The target was a reactive intermediate/imine deaminase from Burkholderiaceae, or possibly one domain of it: MFPIERFNTTEKLSKAVASGSFIFVSGQVPDNAAASAYDQTLEAMHKVGKYLEVAGGNSSSMLLAVLFVKDLENLEEINRAWGDWLPAGVAPARACVQATPASSQFALQVFAVGQKAIMTGDAAASD

The starting binder was an antibody Fv, numbered sequentially along each chain: VH: EVQLVESGAEVKKPGSSVKVSCKASGSTFGNYYISWVRQAPGQGLEWMGRINRESGETRYAQKFQGRVTITADESTSTAYMELSSLRSEDTAVYYCARENPSYPGTPFFYWGQGTTVTVSS VL: QSALTQPASVSGSLGQSVTISCTGTSSDIGRYFEASWYQQHPGKAPNLMIYDDVRPYGVSNRFSGSKSGNTASLTISGLQAEDEADYYCSSLLKNGNSVFGGGTKLTVL

Co-folded model of the target and the binder:
Amino acid sequence: MFPIERFNTTEKLSKAVASGSFIFVSGQVPDNAAASAYDQTLEAMHKVGKYLEVAGGNSSSMLLAVLFVKDLENLEEINRAWGDWLPAGVAPARACVQATPASSQFALQVFAVGQKAIMTGDAAASD
Amino acid sequence: EVQLVESGAEVKKPGSSVKVSCKASGSTFGNYYISWVRQAPGQGLEWMGRINRESGETRYAQKFQGRVTITADESTSTAYMELSSLRSEDTAVYYCARENPSYPGTPFFYWGQGTTVTVSS
Amino acid sequence: QSALTQPASVSGSLGQSVTISCTGTSSDIGRYFEASWYQQHPGKAPNLMIYDDVRPYGVSNRFSGSKSGNTASLTISGLQAEDEADYYCSSLLKNGNSVFGGGTKLTVL
Repeated sequence: MFPIERFNTTEKLSKAVASGSFIFVSGQVPDNAAASAYDQTLEAMHKVGKYLEVAGGNSSSMLLAVLFVKDLENLEEINRAWGDWLPAGVAPARACVQATPASSQFALQVFAVGQKAIMTGDAAASD
Repeated sequence: EVQLVESGAEVKKPGSSVKVSCKASGSTFGNYYISWVRQAPGQGLEWMGRINRESGETRYAQKFQGRVTITADESTSTAYMELSSLRSEDTAVYYCARENPSYPGTPFFYWGQGTTVTVSS
Repeated sequence: QSALTQPASVSGSLGQSVTISCTGTSSDIGRYFEASWYQQHPGKAPNLMIYDDVRPYGVSNRFSGSKSGNTASLTISGLQAEDEADYYCSSLLKNGNSVFGGGTKLTVL
């Protein structure tokens, strides 16, 4: 059984939780609701990346992303920002669904799962 | 767990060079940035430069440009920092530190134990 | 002469809170200012305490990070004797270099 690592825990949630090699990042929303859907997407993904990194992963080790998109009219801008943020060749499994985030002022919310970035074949991983 | 183990202490004469090694156990997918940071006695931390272990790309602080060379050997998971034309003010503890590969200059999550380099005649 | 400015020292009593500031210049800092904070005890390597507003695993929840404009802040609540140490902020500059602030000595009274 792997220990559970919790990051920035409040009474109702942790911003990230890791166990074994898996990292679960709580749904991230942008900061500036007045920004374009493109910029809001970059803000949300930057936050995802920050929590992945603190938990031992990175943007290249993301396994799953669920994008809850308020208005599908924004999908082209959202996909463009997503592609600009993501390193080449490392796209996660992705679902993109229409849903209004609980913080309804924002264009999207992103829930992500990643893994700790462990180099293969070098030695028994320190983990 | 990730650990960074540096080579042992060095005593050097002015005008010579020193090469400090930093061996990583436990590594991550993708690009790895290794930075070198020094600390003179009683002084603060001073960033010297970084290398991307996979591409070999380097960046150096202007103060050290021309005197520092940072390299990596992927087969041994070891980074090296060589500082040439040593002066007495280069006496310091030299740390290697691992950044996260997502962005250069992100947090230094893991640090070596430090290598003391003393430059005296 | 660092692009990041910290006070040279701060002090607080056991059980109190202290805040250490780290201010960058807008000419050196990119669009997103994210500071990281390191604690260093004498003779030891630095330890990462905070990345922006995120606390690494195993770091006490007494440590928190925040920012306003070009100023990042490290707040330590419930001060304990072992918090007495040097604290450094660090960030990425526009030119791609990393930089450390000059450091802040925290004295616990």

All structures and effects described here are computational predictions, untested by experiment.

Carrying heavy-chain S27M and S102M with light-chain R55V, the binder was predicted to bind far worse than the starting design, the initial incumbent. Heavy-chain Ser27 (CDR-H1) had shared a backbone hydrogen bond with target Met119, and Ser102 (CDR-H3) had bonded to target Glu53. The backbone of light-chain Arg55 (CDR-L2) had bonded to target Asn8. Methionine lacks serine's hydroxyl, but the variant could not be placed reliably, leaving the cause open.

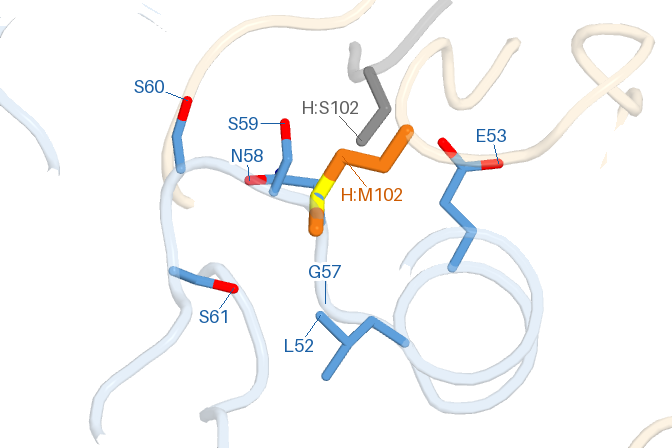
Heavy-chain S102M overlaid on the incumbent's pose, with the old side chain gray, the new one orange and target residues, including Glu53 and Asn58, blue. In every panel, a dashed line is a polar contact in that particular model; some don't hold up in repeat predictions, and the text doesn't count them.

Consider heavy-chain S27G and N100V with light-chain P56L and Y57S, which greatly worsened predicted binding. Heavy-chain Asn100 (CDR-H3) had hydrogen-bonded to the target backbone at Glu53 and Gly57, which a valine side chain cannot do. In light-chain CDR-L2, Tyr57 had rested against target Glu5 and Phe7, while Pro56 grazed target Phe7 and Val54. No dependable complex emerged to show which change mattered.

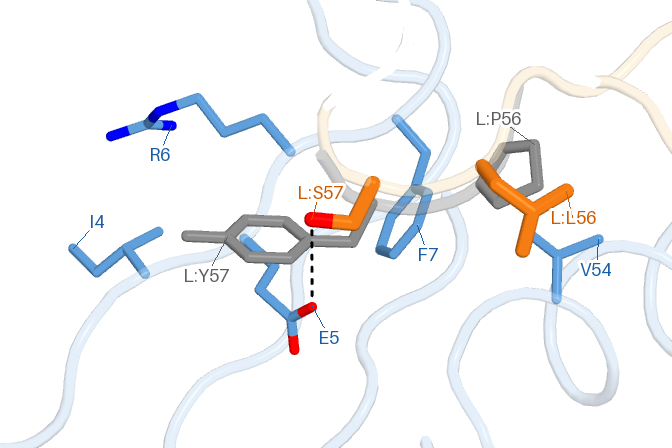
Light-chain Y57S and P56L with target Glu5, Phe7 and Val54.

When heavy-chain Y103F and light-chain E34L and D53E were introduced into the incumbent, modelled binding declined sharply. Heavy-chain Tyr103 (CDR-H3) had only brushed the target. Light-chain Glu34 (CDR-L1) had hydrogen-bonded to target His46, and Asp53 (CDR-L2) had combined a salt bridge to target Lys50 with a backbone bond to target Asn8. Glutamate's extra length might have strained that arrangement, but the new pose was too uncertain to tell.

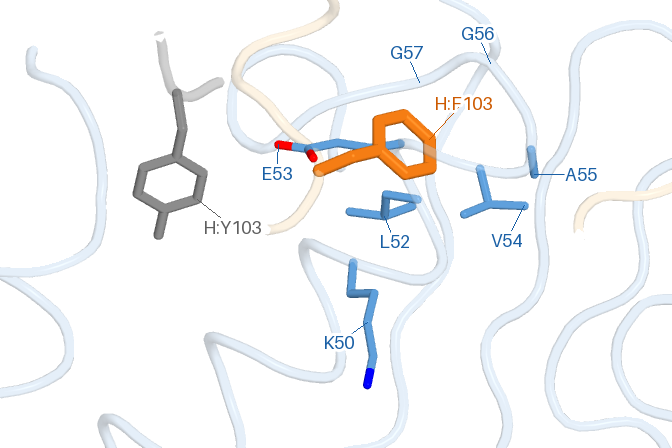
Heavy-chain Y103F overlaid on the incumbent's pose, with target Lys50, Glu53 and Val54.

Carrying light-chain R55Y alone, the binder was expected to bind far worse than the incumbent. Arg55 had bonded to target Asn8 through its backbone, which tyrosine also possesses, so the contacts did not explain the result. The variant had no well-defined binding mode, perhaps because a rigid aromatic ring disturbed the shape of CDR-L2.

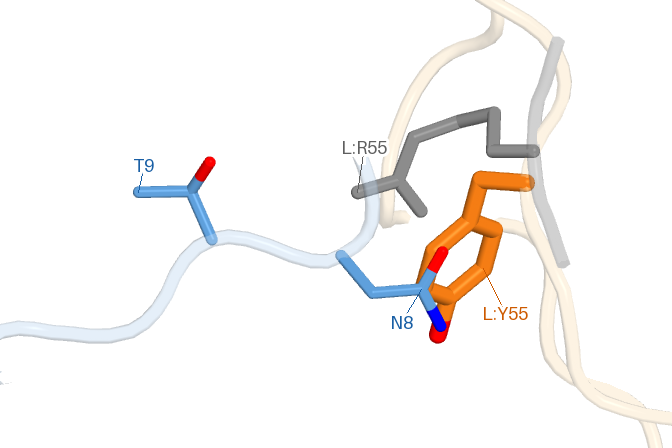
Light-chain R55Y with target Asn8 and Thr9.

Consider heavy-chain N100Y and Y103P with light-chain V54I, which made computed binding much worse. The heavy-chain mutations removed the amide that had bonded to the target backbone and put a restrictive proline into CDR-H3. Light-chain Val54 (CDR-L2) had nestled against Lys50, Tyr51 and Val54 of a target helix, where isoleucine would need more room. Without a trustworthy structure, any of these changes could have been responsible.

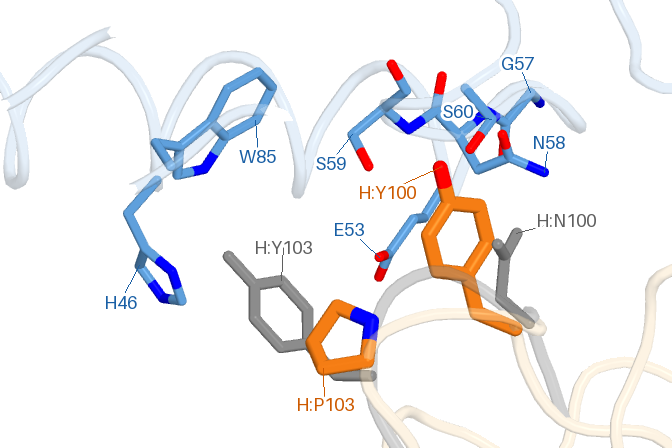
Heavy-chain N100Y and Y103P overlaid on the incumbent's pose, with target Glu53, Gly57 and Trp85.

When heavy-chain P101S, Y103K and T106S were introduced, predicted binding improved, and this variant became the incumbent. All three original CDR-H3 residues had made only glancing contact. Ser101 remained marginal, but Lys103 hydrogen-bonded to the backbone of target Trp85, and Ser106 to target Glu53. Heavy-chain Asn100 also gained a backbone bond to target Asn58. Well-placed donors plausibly suited this patch of carbonyl and carboxylate oxygens, although no mutation could be credited individually.

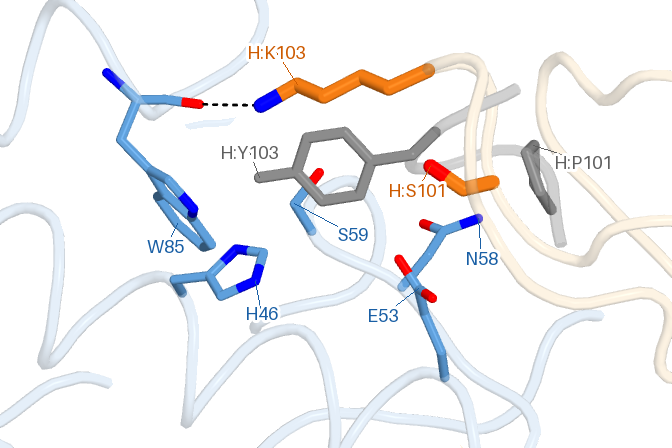
Heavy-chain Y103K and P101S with target Glu53, Asn58 and Trp85.

Carrying light-chain Y57F, the binder was predicted to bind much like the incumbent, which was retained. Phenylalanine lay against Glu5 and Phe7 of a target strand, as tyrosine had. This suggested that the ring supplied the contact and the hydroxyl added little.

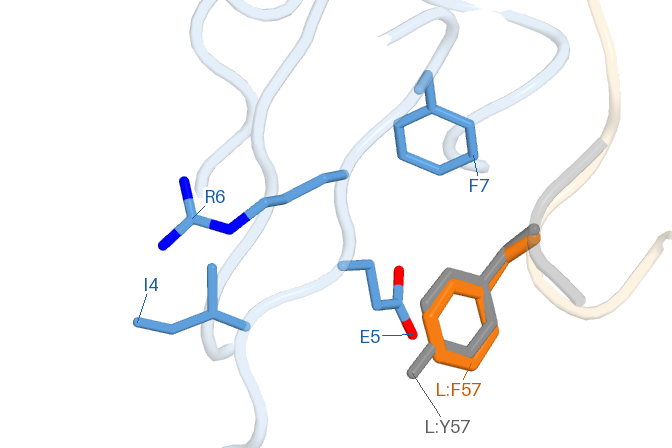
Light-chain Y57F with target Glu5 and Phe7.

Consider heavy-chain N100Y with light-chain D52Q and P56F, which severely weakened modelled binding. Heavy-chain Asn100 had bonded to target Glu53 and Asn58, and light-chain Asp52 (CDR-L2) had formed a salt bridge with target Lys50. Neutral glutamine could not preserve that charge pairing, while the other mutations added bulky rings, one replacing the scarcely engaged light-chain Pro56. Lost charge or crowding might have contributed, but the complex was not modelled with confidence.

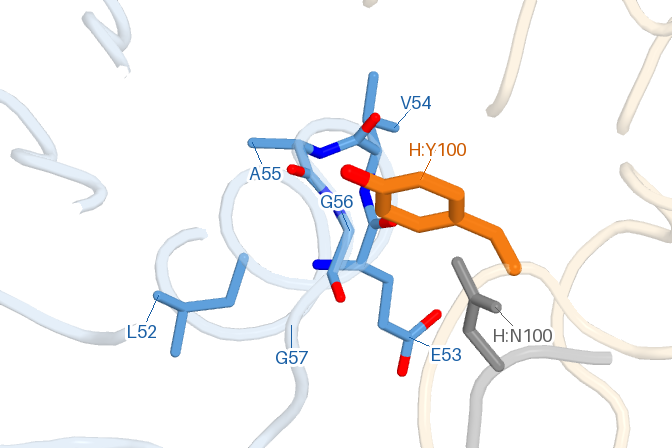
Heavy-chain N100Y overlaid on the incumbent's pose, with target Glu53, Val54 and Gly57.

When heavy-chain F29L and R53Y and light-chain D52Q and D53T were introduced, computed binding fell steeply. Heavy-chain Phe29 (CDR-H1) had lain against target Ser61, Lys116, Ala117 and Ile118, whereas heavy-chain Arg53 (CDR-H2) had made no consistent contact. The light-chain mutations removed both aspartates paired with target Lys50. That loss was a plausible cause, though it was not isolated and the variant's placement was uncertain.

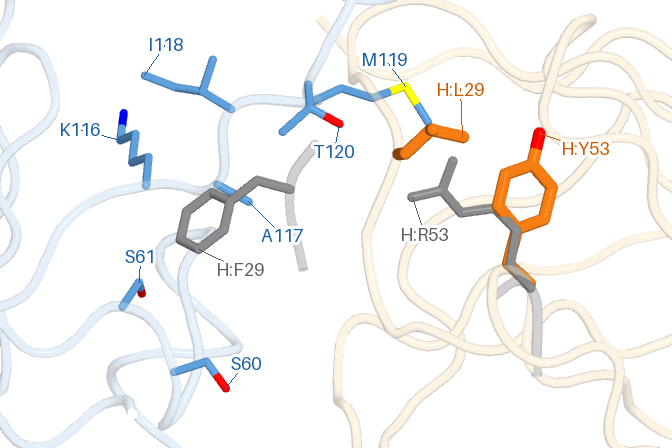
Heavy-chain F29L and R53Y overlaid on the incumbent's pose, with target Ser61, Lys116, Ala117 and Ile118.

Carrying heavy-chain F29Q, S101K and F109I with light-chain R55Q, the binder was expected to bind worse than the incumbent. In the heavy chain, Gln29 only skimmed the target loop around Ala117, and Ile109 (CDR-H3) hardly reached target Glu53 and Val54, where phenylalanine had packed. Lys101 stayed peripheral, while Asn100 and Lys103 lost their bonds to target Asn58 and Trp85, respectively. Light-chain Gln55 kept the backbone bond to target Asn8, so the cost seemed to lie mainly in the heavy chain.

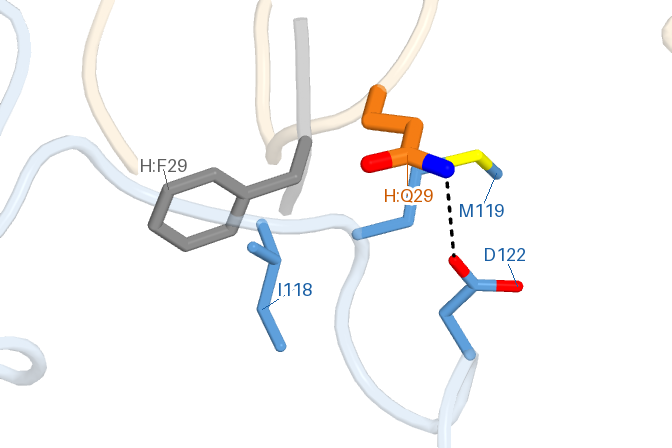
Heavy-chain F29Q, with the incumbent overlaid on the new pose, beside target Ile118 and Met119.

Consider light-chain E34Y, which improved predicted binding and was carried forward. Glu34 had hydrogen-bonded to target His46 and, in the incumbent, formed a salt bridge with target Lys50. Tyrosine gave up those interactions but still packed against His46. An aromatic ring may have suited the histidine better, especially as light-chain Asp52 and Asp53 already balanced the lysine. Distant changes may also have helped: heavy-chain Phe29 regained a backbone bond to target Ala117, and heavy-chain Arg98 settled against target Ile118.

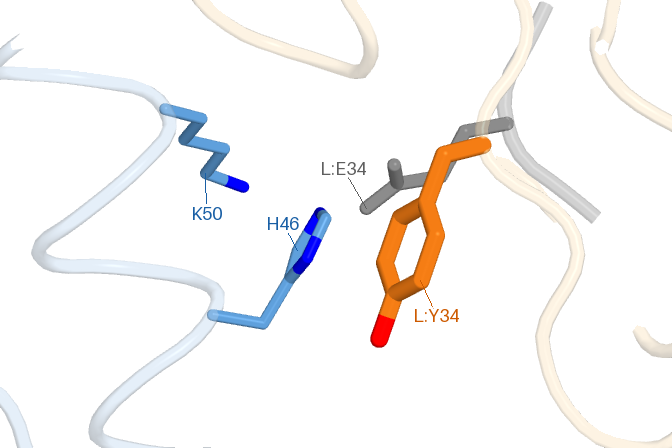
Light-chain E34Y with target His46 and Lys50.

When heavy-chain S27G and N100P and light-chain Y34N and Y57S were introduced, modelled binding declined greatly. Heavy-chain Pro100 kept the backbone bond to target Asn58 but lost the bond to target Glu53, and CDR-H1 lost its backbone bonds to target Ala117 and Met119. Light-chain Asn34 no longer engaged target His46, although Ser57 hydrogen-bonded to target Glu5 and still met target Phe7. The new bond apparently could not offset the combined losses.

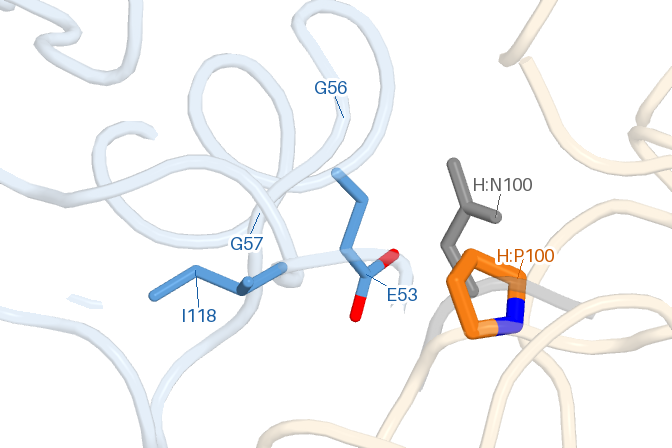
Heavy-chain N100P with target Glu53, Gly57 and Ile118.

Carrying heavy-chain S27D and S101D with light-chain R31K and P56L, the binder was predicted to bind better than the incumbent and replaced it. Heavy-chain Ser101 had by then bonded to target Glu53. Asp101 instead lay against target Asn58 and Ser59, hydrogen-bonding to the latter's backbone and side chain, while heavy-chain Lys103 gained packing against target Trp85. Light-chain Leu56 made fuller hydrophobic contact with target Val54 than proline had, and Lys31 (CDR-L1) preserved arginine's salt bridge to target Asp39. Together, the gains apparently outweighed both the closeness of Asp101 to the like-charged target Glu53 and the loss of backbone bonds from heavy-chain positions 27 and 29 to target Met119 and Ala117.

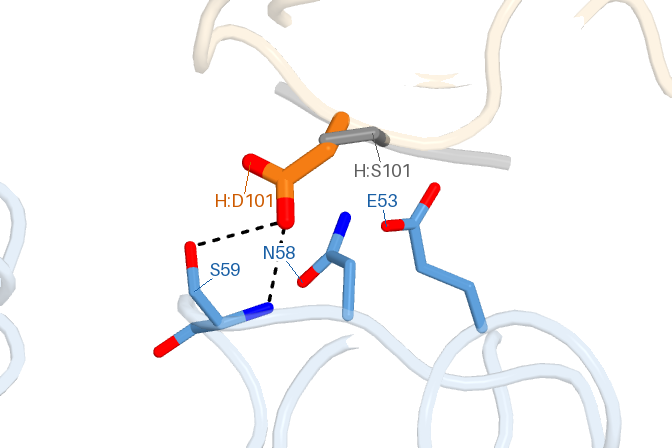
Heavy-chain S101D with target Glu53, Asn58 and Ser59.

Consider heavy-chain D101P, K103F and F109M, which left computed binding far worse. Pro101, lacking a polar side chain, lost hold of target Asn58 and Ser59. Phe103 sat against target Gly49, Glu53 and Asn58, whereas lysine had reached target Trp85 and Pro87, and Met109 retained only the contact with target Val54. Heavy-chain Asn100 exchanged its bond to target Asn58 for one to Glu53, and heavy-chain Ser106 lost its bond to that glutamate, suggesting a broader rearrangement of CDR-H3.

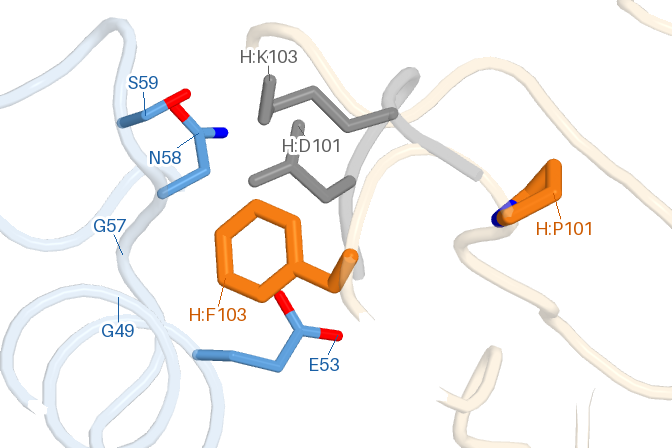
Heavy-chain K103F and D101P, with the incumbent overlaid on the new pose, beside target Gly49, Glu53 and Asn58.

When heavy-chain D101P and F109M and light-chain K31R and L56Q were introduced, predicted binding dropped sharply. In the heavy chain, Pro101 again disengaged, Asn100 lost its bond to target Asn58, and Lys103 lost its bond to target Trp85 and its contact with Pro87. Heavy-chain Met109 and light-chain Gln56 scarcely reached target Val54. Light-chain Arg31 kept the salt bridge to target Asp39, and neighbouring Tyr32 gained contact with target His46, so the damage probably arose outside CDR-L1.

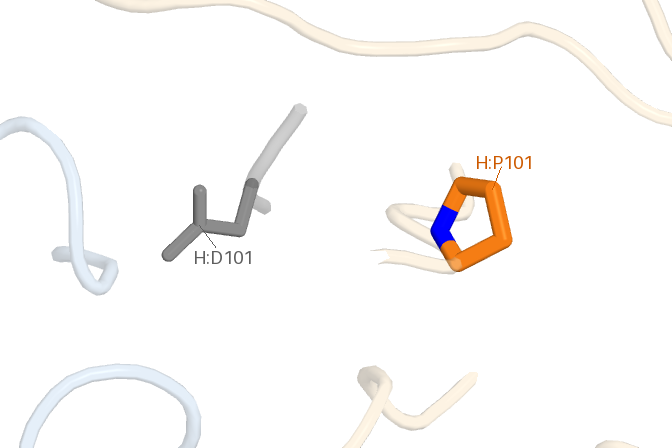
Heavy-chain D101P, with the incumbent overlaid on the new pose and no target residue close enough to be drawn.

Carrying light-chain Y32H, Y51D and Y57N, the binder was expected to bind far worse than the incumbent. Its Tyr32 had packed against and hydrogen-bonded to target Glu43, its framework Tyr51 had covered target Lys50 and Val54, and its Tyr57 had met target Glu5 and Phe7. Smaller, more polar side chains probably sacrificed packing, although no reliable complex was available to confirm this.

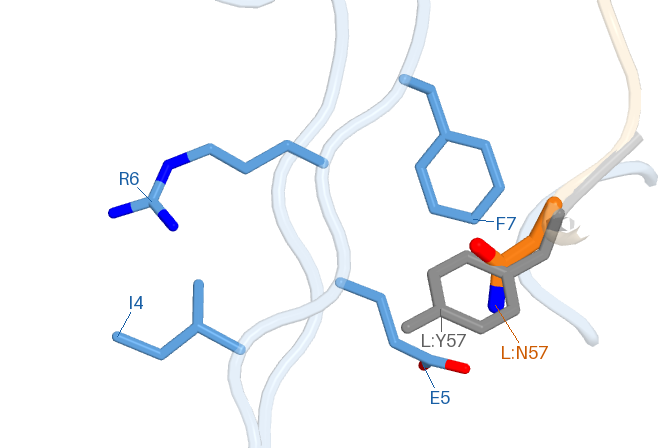
Light-chain Y57N overlaid on the incumbent's pose, with target Glu5 and Phe7.

The best design overall combined heavy-chain S27D, P101D, Y103K and T106S with light-chain R31K, E34Y and P56L. It had a confidently modelled interface and was predicted to bind far better than the starting design.

Its sequence was: VH: EVQLVESGAEVKKPGSSVKVSCKASGDTFGNYYISWVRQAPGQGLEWMGRINRESGETRYAQKFQGRVTITADESTSTAYMELSSLRSEDTAVYYCARENDSKPGSPFFYWGQGTTVTVSS VL: QSALTQPASVSGSLGQSVTISCTGTSSDIGKYFYASWYQQHPGKAPNLMIYDDVRLYGVSNRFSGSKSGNTASLTISGLQAEDEADYYCSSLLKNGNSVFGGGTKLTVL

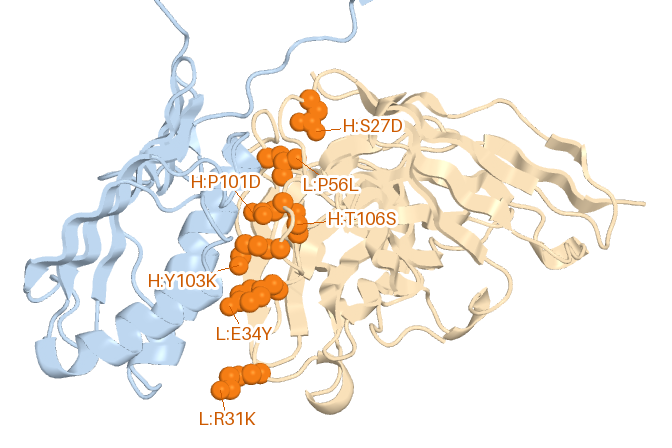
The final complex, with the target pale blue, the binder pale orange and side chains differing from the start as orange spheres.

The predictions favored a binder that gripped the target's helical face from Asp39 to Val54 and reached the adjoining strand and loops. In the light chain, this meant aspartates at 52 and 53 for target Lys50, tyrosines at 32 and 34 for target Glu43 and His46, and a positive charge at 31 for target Asp39. Light-chain Tyr51, Val54 and Leu56 supplied hydrophobic packing around target Val54, and either tyrosine or phenylalanine served at 57. In the heavy chain, the favored residues were Asn100 and Ser106 for hydrogen bonds to target Glu53, Asp101 for target Ser59 and Lys103 for the backbone of target Trp85, with phenylalanines at 29 and 109 for packing.

Most of these preferences were inferred from contacts and combined mutations, since only light-chain positions 34, 55 and 57 were varied alone. Within that limit, the predictions favored avoiding tyrosine at light-chain 55, neutral replacements for the aspartates facing target Lys50, prolines at heavy-chain 100, 101 or 103, and non-aromatic substitutes for the rings that packed against the target.